A phenylalanine on one strand of the target, a PRC-barrel domain-containing protein from Methanobacteriales, was the landmark of this site. The starting nanobody gathered CDR1 and CDR2 side chains around its ring and offered polar partners to the glutamate next to it.

Target sequence: MTNERELIKGEEKLWADIQGYQVATSSARILGQLEELTIDEKTGKITNIIIKTETDRAVNVKGAKRNGDLLVVPFGKVEKVGEFIIISG

Starting nanobody: QVQLQESGGGLVQAGGSLRLSCAASGSSLPIRIFGWYRQAPGKEREFVAAITSDGLTIYRDSVKGRFTISRDNAKNTVYLQMNSLKPEDTAVYYCAATTEYRGFRSIYWGQGTQVTVSS

In silico complex, binder last:
Amino acid sequence: MTNERELIKGEEKLWADIQGYQVATSSARILGQLEELTIDEKTGKITNIIIKTETDRAVNVKGAKRNGDLLVVPFGKVEKVGEFIIISG
Amino acid sequence: QVQLQESGGGLVQAGGSLRLSCAASGSSLPIRIFGWYRQAPGKEREFVAAITSDGLTIYRDSVKGRFTISRDNAKNTVYLQMNSLKPEDTAVYYCAATTEYRGFRSIYWGQGTQVTVSS
Repeated sequence: MTNERELIKGEEKLWADIQGYQVATSSARILGQLEELTIDEKTGKITNIIIKTETDRAVNVKGAKRNGDLLVVPFGKVEKVGEFIIISG
Repeated sequence: QVQLQESGGGLVQAGGSLRLSCAASGSSLPIRIFGWYRQAPGKEREFVAAITSDGLTIYRDSVKGRFTISRDNAKNTVYLQMNSLKPEDTAVYYCAATTEYRGFRSIYWGQGTQVTVSS
């Protein structure tokens, strides 16, 4: 978990600053809120985002995996971290 | 400190339309995100739509194509045009406004306006 200001998709942010950010697809559909990030312990790089979902619909995002009300999305699918977090789909 | 006042709710028959408005006052900071949420009796509050300061719009899947969010930055006001209304849209609709100061977000809520869609 990142506790310091770092560049996240080109934005200088703390993890605490983006926790709870709403997550939507590039097709302008809400998915839910950012719950957690995962990190590769050896590299320190972010590997996935975990979303607390607001929809029961199947998510058409390549590589995404659903676990109950959580959706695990590869970080490579994140296009932008702005007022919303935007992922490809 | 930010105060939000919703208006435009009411009773409408299925297939009808309503336009909600929400004016923000008392903010020394720009409103980054305006949003609409709704809560039906016995259910949790759910996201409906949001619009960012640069005009990006985001919708709950069940309302996309029927509802349109827009904002007037000069009036600090957000609108929700609701078309093709269904009984399941019945809820209290809440306006939300997000400000940001040095990376920290604050979310402010309105008192809600009732929307009732009869079959």

All structures and binding effects here were computed, and none was checked by experiment. Numbering runs sequentially along each chain and follows no antibody scheme.

The first round made R105→K in the binder's CDR3, where the arginine lay against target Y21 and E83 and hydrogen-bonded to the E83 backbone. The modelled interaction became much weaker, and the nanobody could not be placed reliably. Lysine kept the charge, so the reach and shape of the guanidinium group probably mattered.

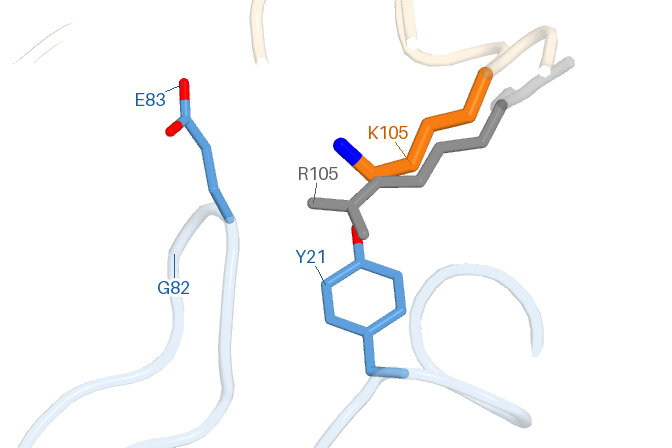
R105→K beside target Y21, G82 and E83, with the old side chain gray, the new one orange and target residues blue. Dashes in these pictures mark polar contacts in a single prediction; a bond that most other predictions lack is treated as absent in the text.

Next came S28→T in CDR1 with E100→R and S106→T in CDR3. Neither serine had a steady partner, while E100 formed a salt bridge with target K13. The predicted interaction weakened sharply, leaving no dependable pose. Reversing a charge near K13 may have contributed, but the three effects could not be separated.

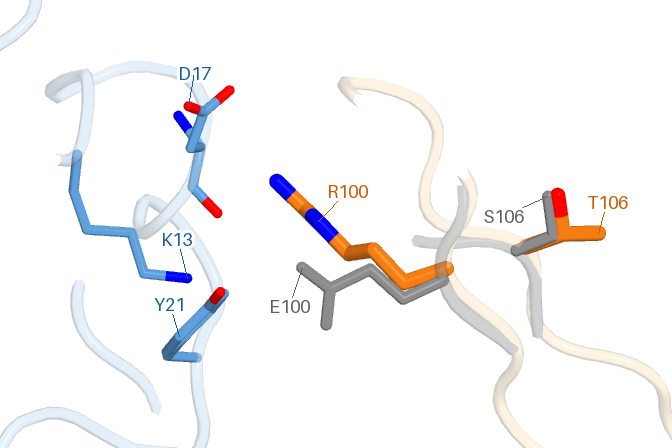
E100→R and S106→T overlaid on the baseline pose, near target K13, D17 and Y21.

I58→Y changed a CDR2 isoleucine nestled among target A24, A28, I30 and F84. The result was a far weaker modelled interaction with no settled binding mode. This hydrophobic patch probably lacked room for a phenol ring.

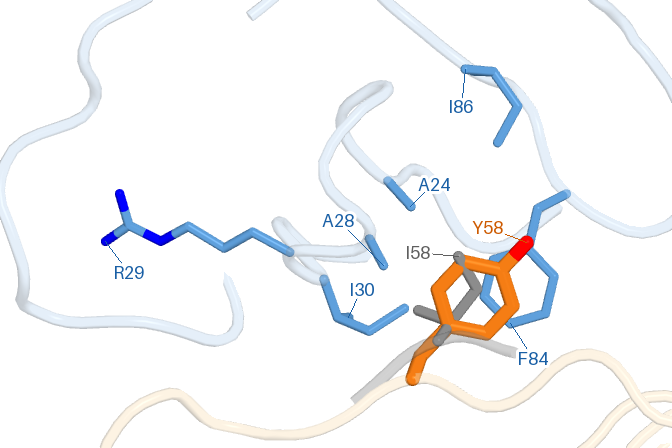
I58→Y among target A24, A28, I30 and F84.

Round four combined S53→G, Y59→D and R102→E. In CDR2, S53 hydrogen-bonded to target E83, and Y59 paired its backbone with target A28 and I30; R102 in CDR3 had no lasting contact. Predicted binding fell steeply, and the arrangement of the complex became uncertain. Losing the serine hydroxyl or adding negative charge near an acidic partner could each have hurt.

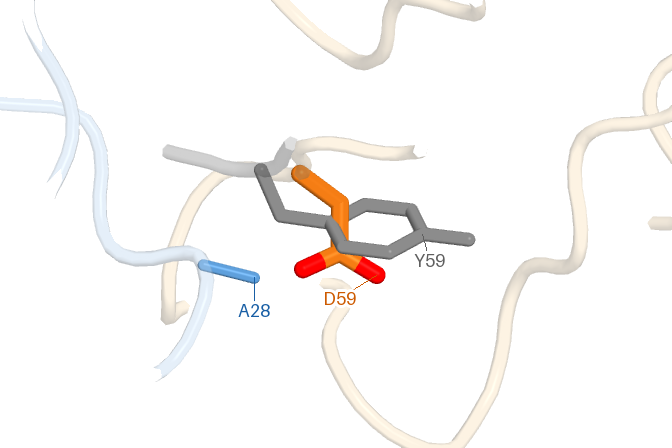
Y59→D beside target A28.

Y59→W put a larger ring on that same backbone-paired residue. The modelled interaction grew stronger, and this variant became the baseline. The pairing persisted, and framework K64 gained a hydrogen bond to the backbone of target S27, although binder F47 lost target Q22 and binder D61 lost target R57. The interface seemed to have shifted, but these exchanges did not clearly explain the gain.

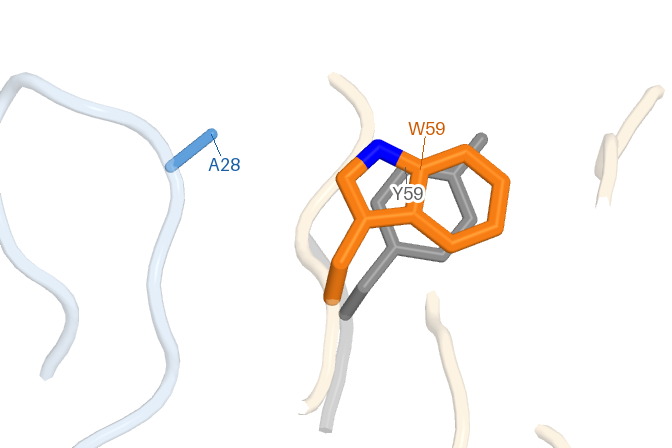
Y59→W beside target A28.

T52→S removed a methyl group from a CDR2 residue resting on target E83 and F84. This strengthened the predicted interaction and was carried forward with W59. Serine kept both contacts, while binder L56, I58 and W59 gained packing against target F84, Q22 and A28, respectively. Packing was lost between binder I58 and target I30, and between binder R105 and target E83. The smaller side chain may have let CDR2 settle closer.

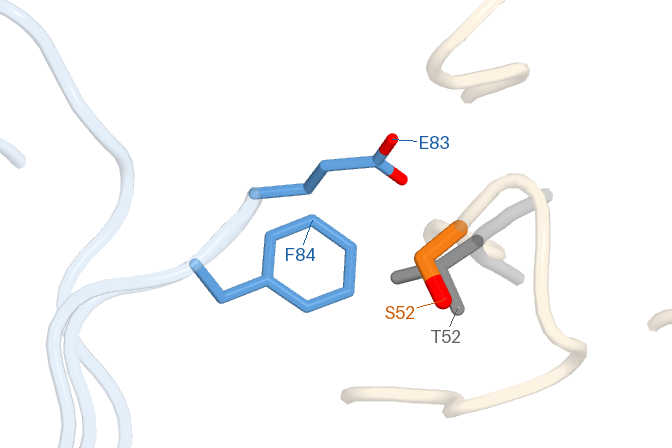
T52→S against target E83 and F84.

Round seven made I33→N in CDR1 with A50→G and L56→Q in CDR2. All three original residues touched target F84, with I33 also meeting E83 and L56 meeting I86. The interaction came out weaker in the model. N33 hydrogen-bonded to E83 and stayed on F84, and Q56 kept the leucine's partners, but G50 only grazed the ring and binder R105 lost its bond to the E83 backbone. The new polar contacts apparently did not repay the thinner hydrophobic cover.

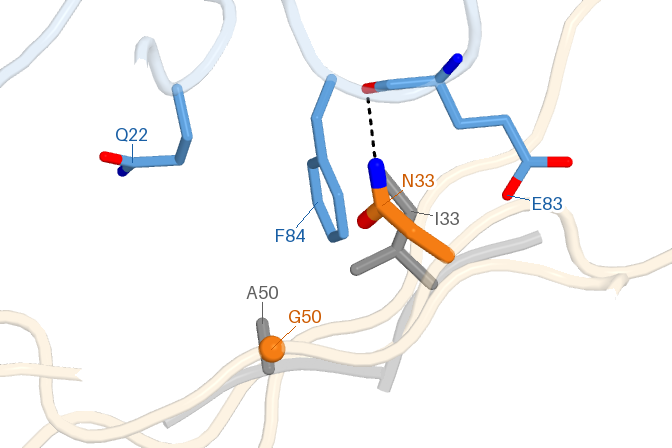
I33→N and A50→G near target Q22, E83 and F84.

W59→Y returned tyrosine to where tryptophan paired with the target backbone and leaned on target A28. The modelled interaction was much weaker. The backbone bonds survived but the A28 packing did not, a small visible loss for so large an effect.

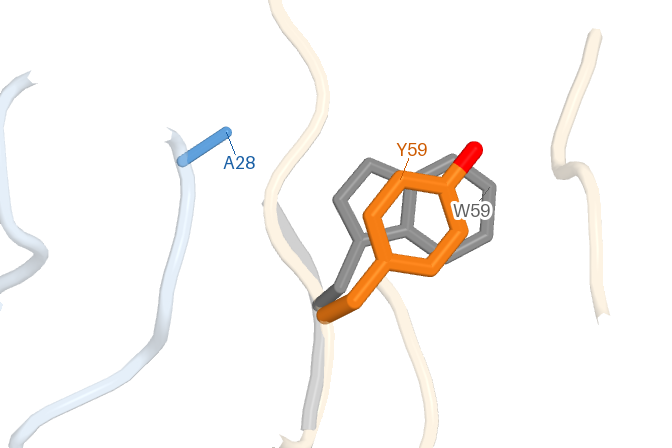
W59→Y beside target A28.

The ninth round brought together I33→Q, I51→R and S52→Y. Binder I33 and S52 sat against target E83 and F84, whereas I51 scarcely reached F84. Predicted binding dropped far below the baseline, and no trustworthy pose emerged. Crowding by tyrosine at 52 was a plausible cause, though either companion could have contributed.

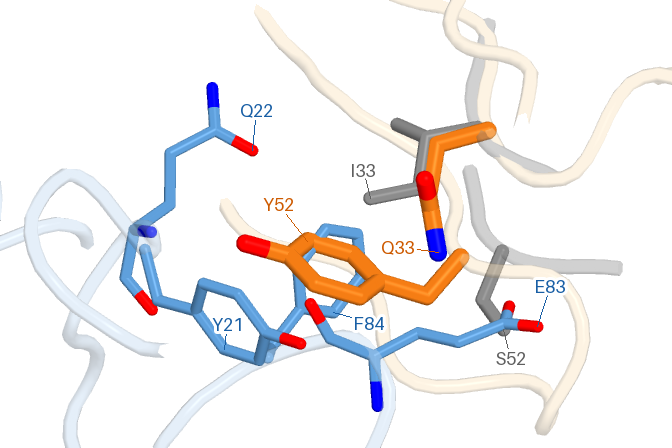
S52→Y and I33→Q overlaid on the baseline pose, near target Y21, Q22, E83 and F84.

Round ten joined T57→A and W59→Y in CDR2 with I107→Q in CDR3. T57 only brushed target A28, W59 held its backbone pairing and A28 packing, and I107 had no regular partner. Together they gave a stronger modelled interaction, and all three entered the baseline. A57 and Q107 remained peripheral and Y59 kept the pairing, while binder K64 came against target A28 and R29, despite sharing the latter's charge. Since W59→Y alone had been costly, one or both of the other mutations presumably compensated, by a route the contacts did not reveal.

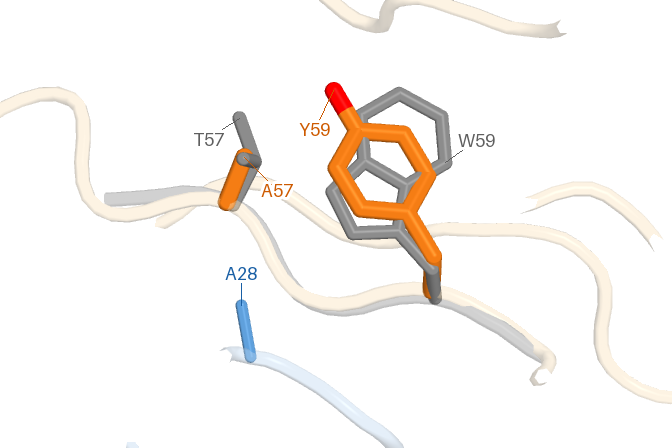
W59→Y and T57→A near target A28.

R32→K, I33→L and S53→R then altered the binder's surroundings for target E83. R32 formed a salt bridge with it, I33 touched it and F84, and S53 hydrogen-bonded to it. The computed interaction weakened greatly. K32 and L33 preserved their contacts, but R53 found no steady partner and binder L56 left target I86. The lost serine hydrogen bonds were the likeliest cause, although that mutation was never made alone.

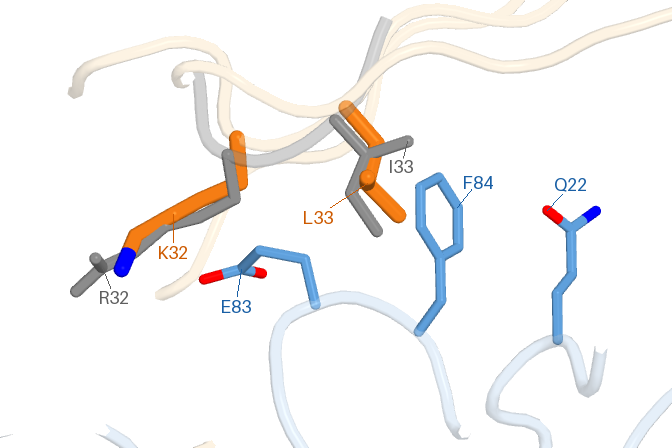
I33→L and R32→K near target Q22, E83 and F84.

Y59→L placed an aliphatic side chain on the residue paired with target A28 and I30. A much weaker modelled interaction followed. The backbone bonds remained, but binder K64 no longer rested on A28. An aromatic ring at 59 may have helped to organize this edge of the interface.

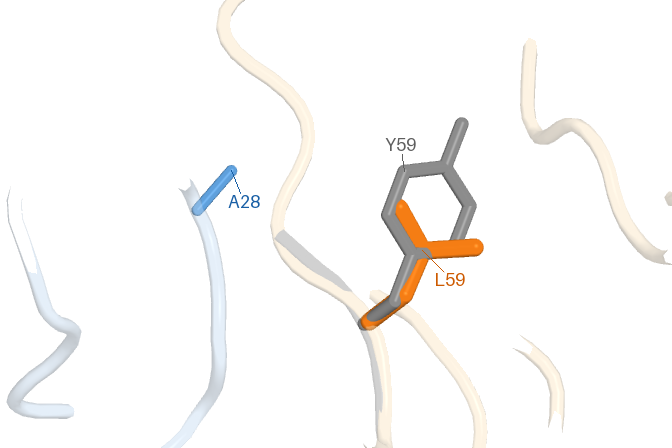
Y59→L beside target A28.

Round thirteen made L56→M, A57→K and G103→Y. L56 covered target F84 and I86, while A57 and the CDR3 glycine lay just within reach of target A28 and D17, respectively. The predicted interaction got weaker. M56 and K57 kept the same partners, and Y103 lay against target R5 and D17, hydrogen-bonding to R5. The contacts therefore offered no clear reason for the decline.

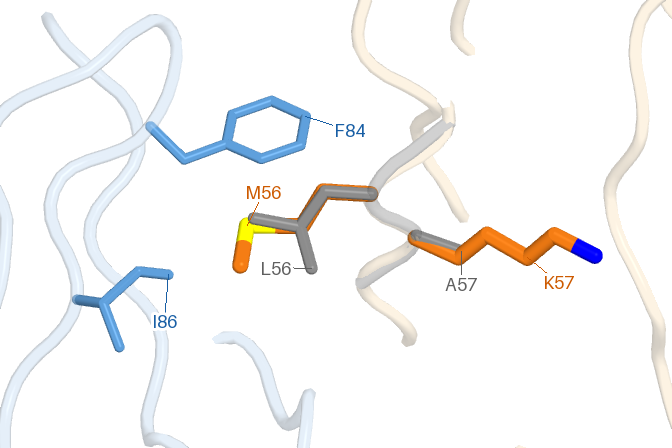
L56→M and A57→K near target F84 and I86.

E100→R, now on its own, reversed the charge of a CDR3 residue that in this baseline merely skimmed target Y21. Binding was predicted to be weaker. R100 formed a salt bridge with target D17, while binder R105 switched its hydrogen bond from the backbone of target E83 to that of G20. The new bridge may have come at the price of displacing R105.

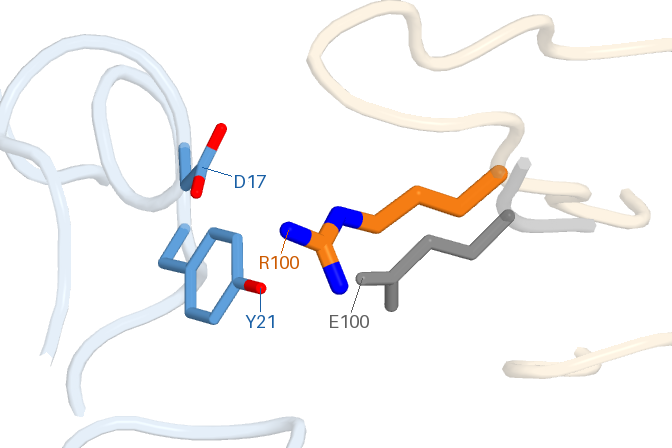
E100→R near target D17 and Y21.

R105→M replaced the arginine that lay on target Y21 and bonded to the E83 backbone. The modelled interaction weakened severely, with no convincing placement of the nanobody. As with lysine, the likely problem was the missing guanidinium group.

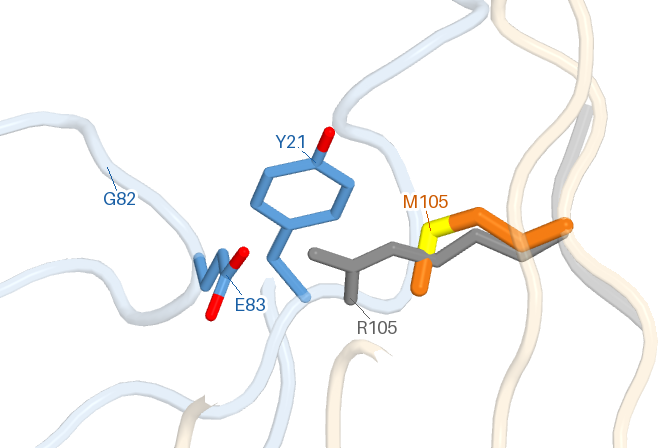
R105→M overlaid on the baseline pose, beside target Y21, G82 and E83.

Round sixteen combined I33→R, A57→S and Y59→G. I33 contacted target E83 and F84, A57 hardly met target A28, and Y59 made the backbone pairing. The predicted interaction was far weaker and its geometry unresolved. A charge beside F84 and the loss of the ring at 59 were both reasonable suspects.

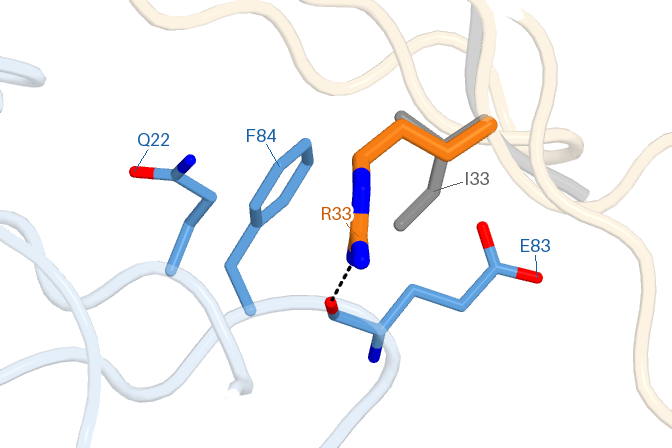
I33→R near target Q22, E83 and F84.

The best design was thus the one from round ten. It differed from the start by T52→S, T57→A and I107→Q, and its modelled interaction was far stronger, with a confidently predicted interface.

Final nanobody: QVQLQESGGGLVQAGGSLRLSCAASGSSLPIRIFGWYRQAPGKEREFVAAISSDGLAIYRDSVKGRFTISRDNAKNTVYLQMNSLKPEDTAVYYCAATTEYRGFRSQYWGQGTQVTVSS

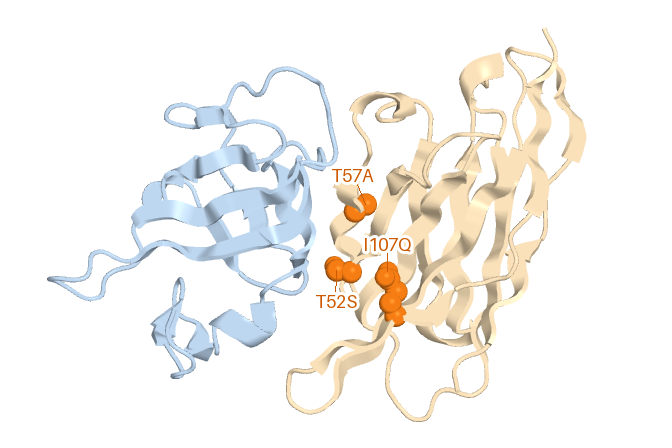
The whole final complex, with the target pale blue, the binder pale orange and side chains that differ from the start as orange spheres.

For this target, the predictions favored compact hydrophobic cover over F84, supplied by binder I33, A50, L56 and I58, with a small serine at 52. They favored polar partners for target E83: a salt bridge from R32, hydrogen bonds from S53, and an arginine at 105 to reach its backbone. Along target A28 and I30, they favored backbone pairing through an aromatic residue at 59, with the better ring depending on the rest of the sequence or, at least, either one being workable. The framework completed the interface, with Y37 on target Q22, F47 on I30, and D61 bridging R29 and R57.

The models argued against tyrosine at 58, leucine at 59, arginine at 100 and replacing R105. Less directly, the combined mutations argued against polar or bulky substitutions around F84. Extra CDR3 contacts near target D17 did not bring stronger predicted binding.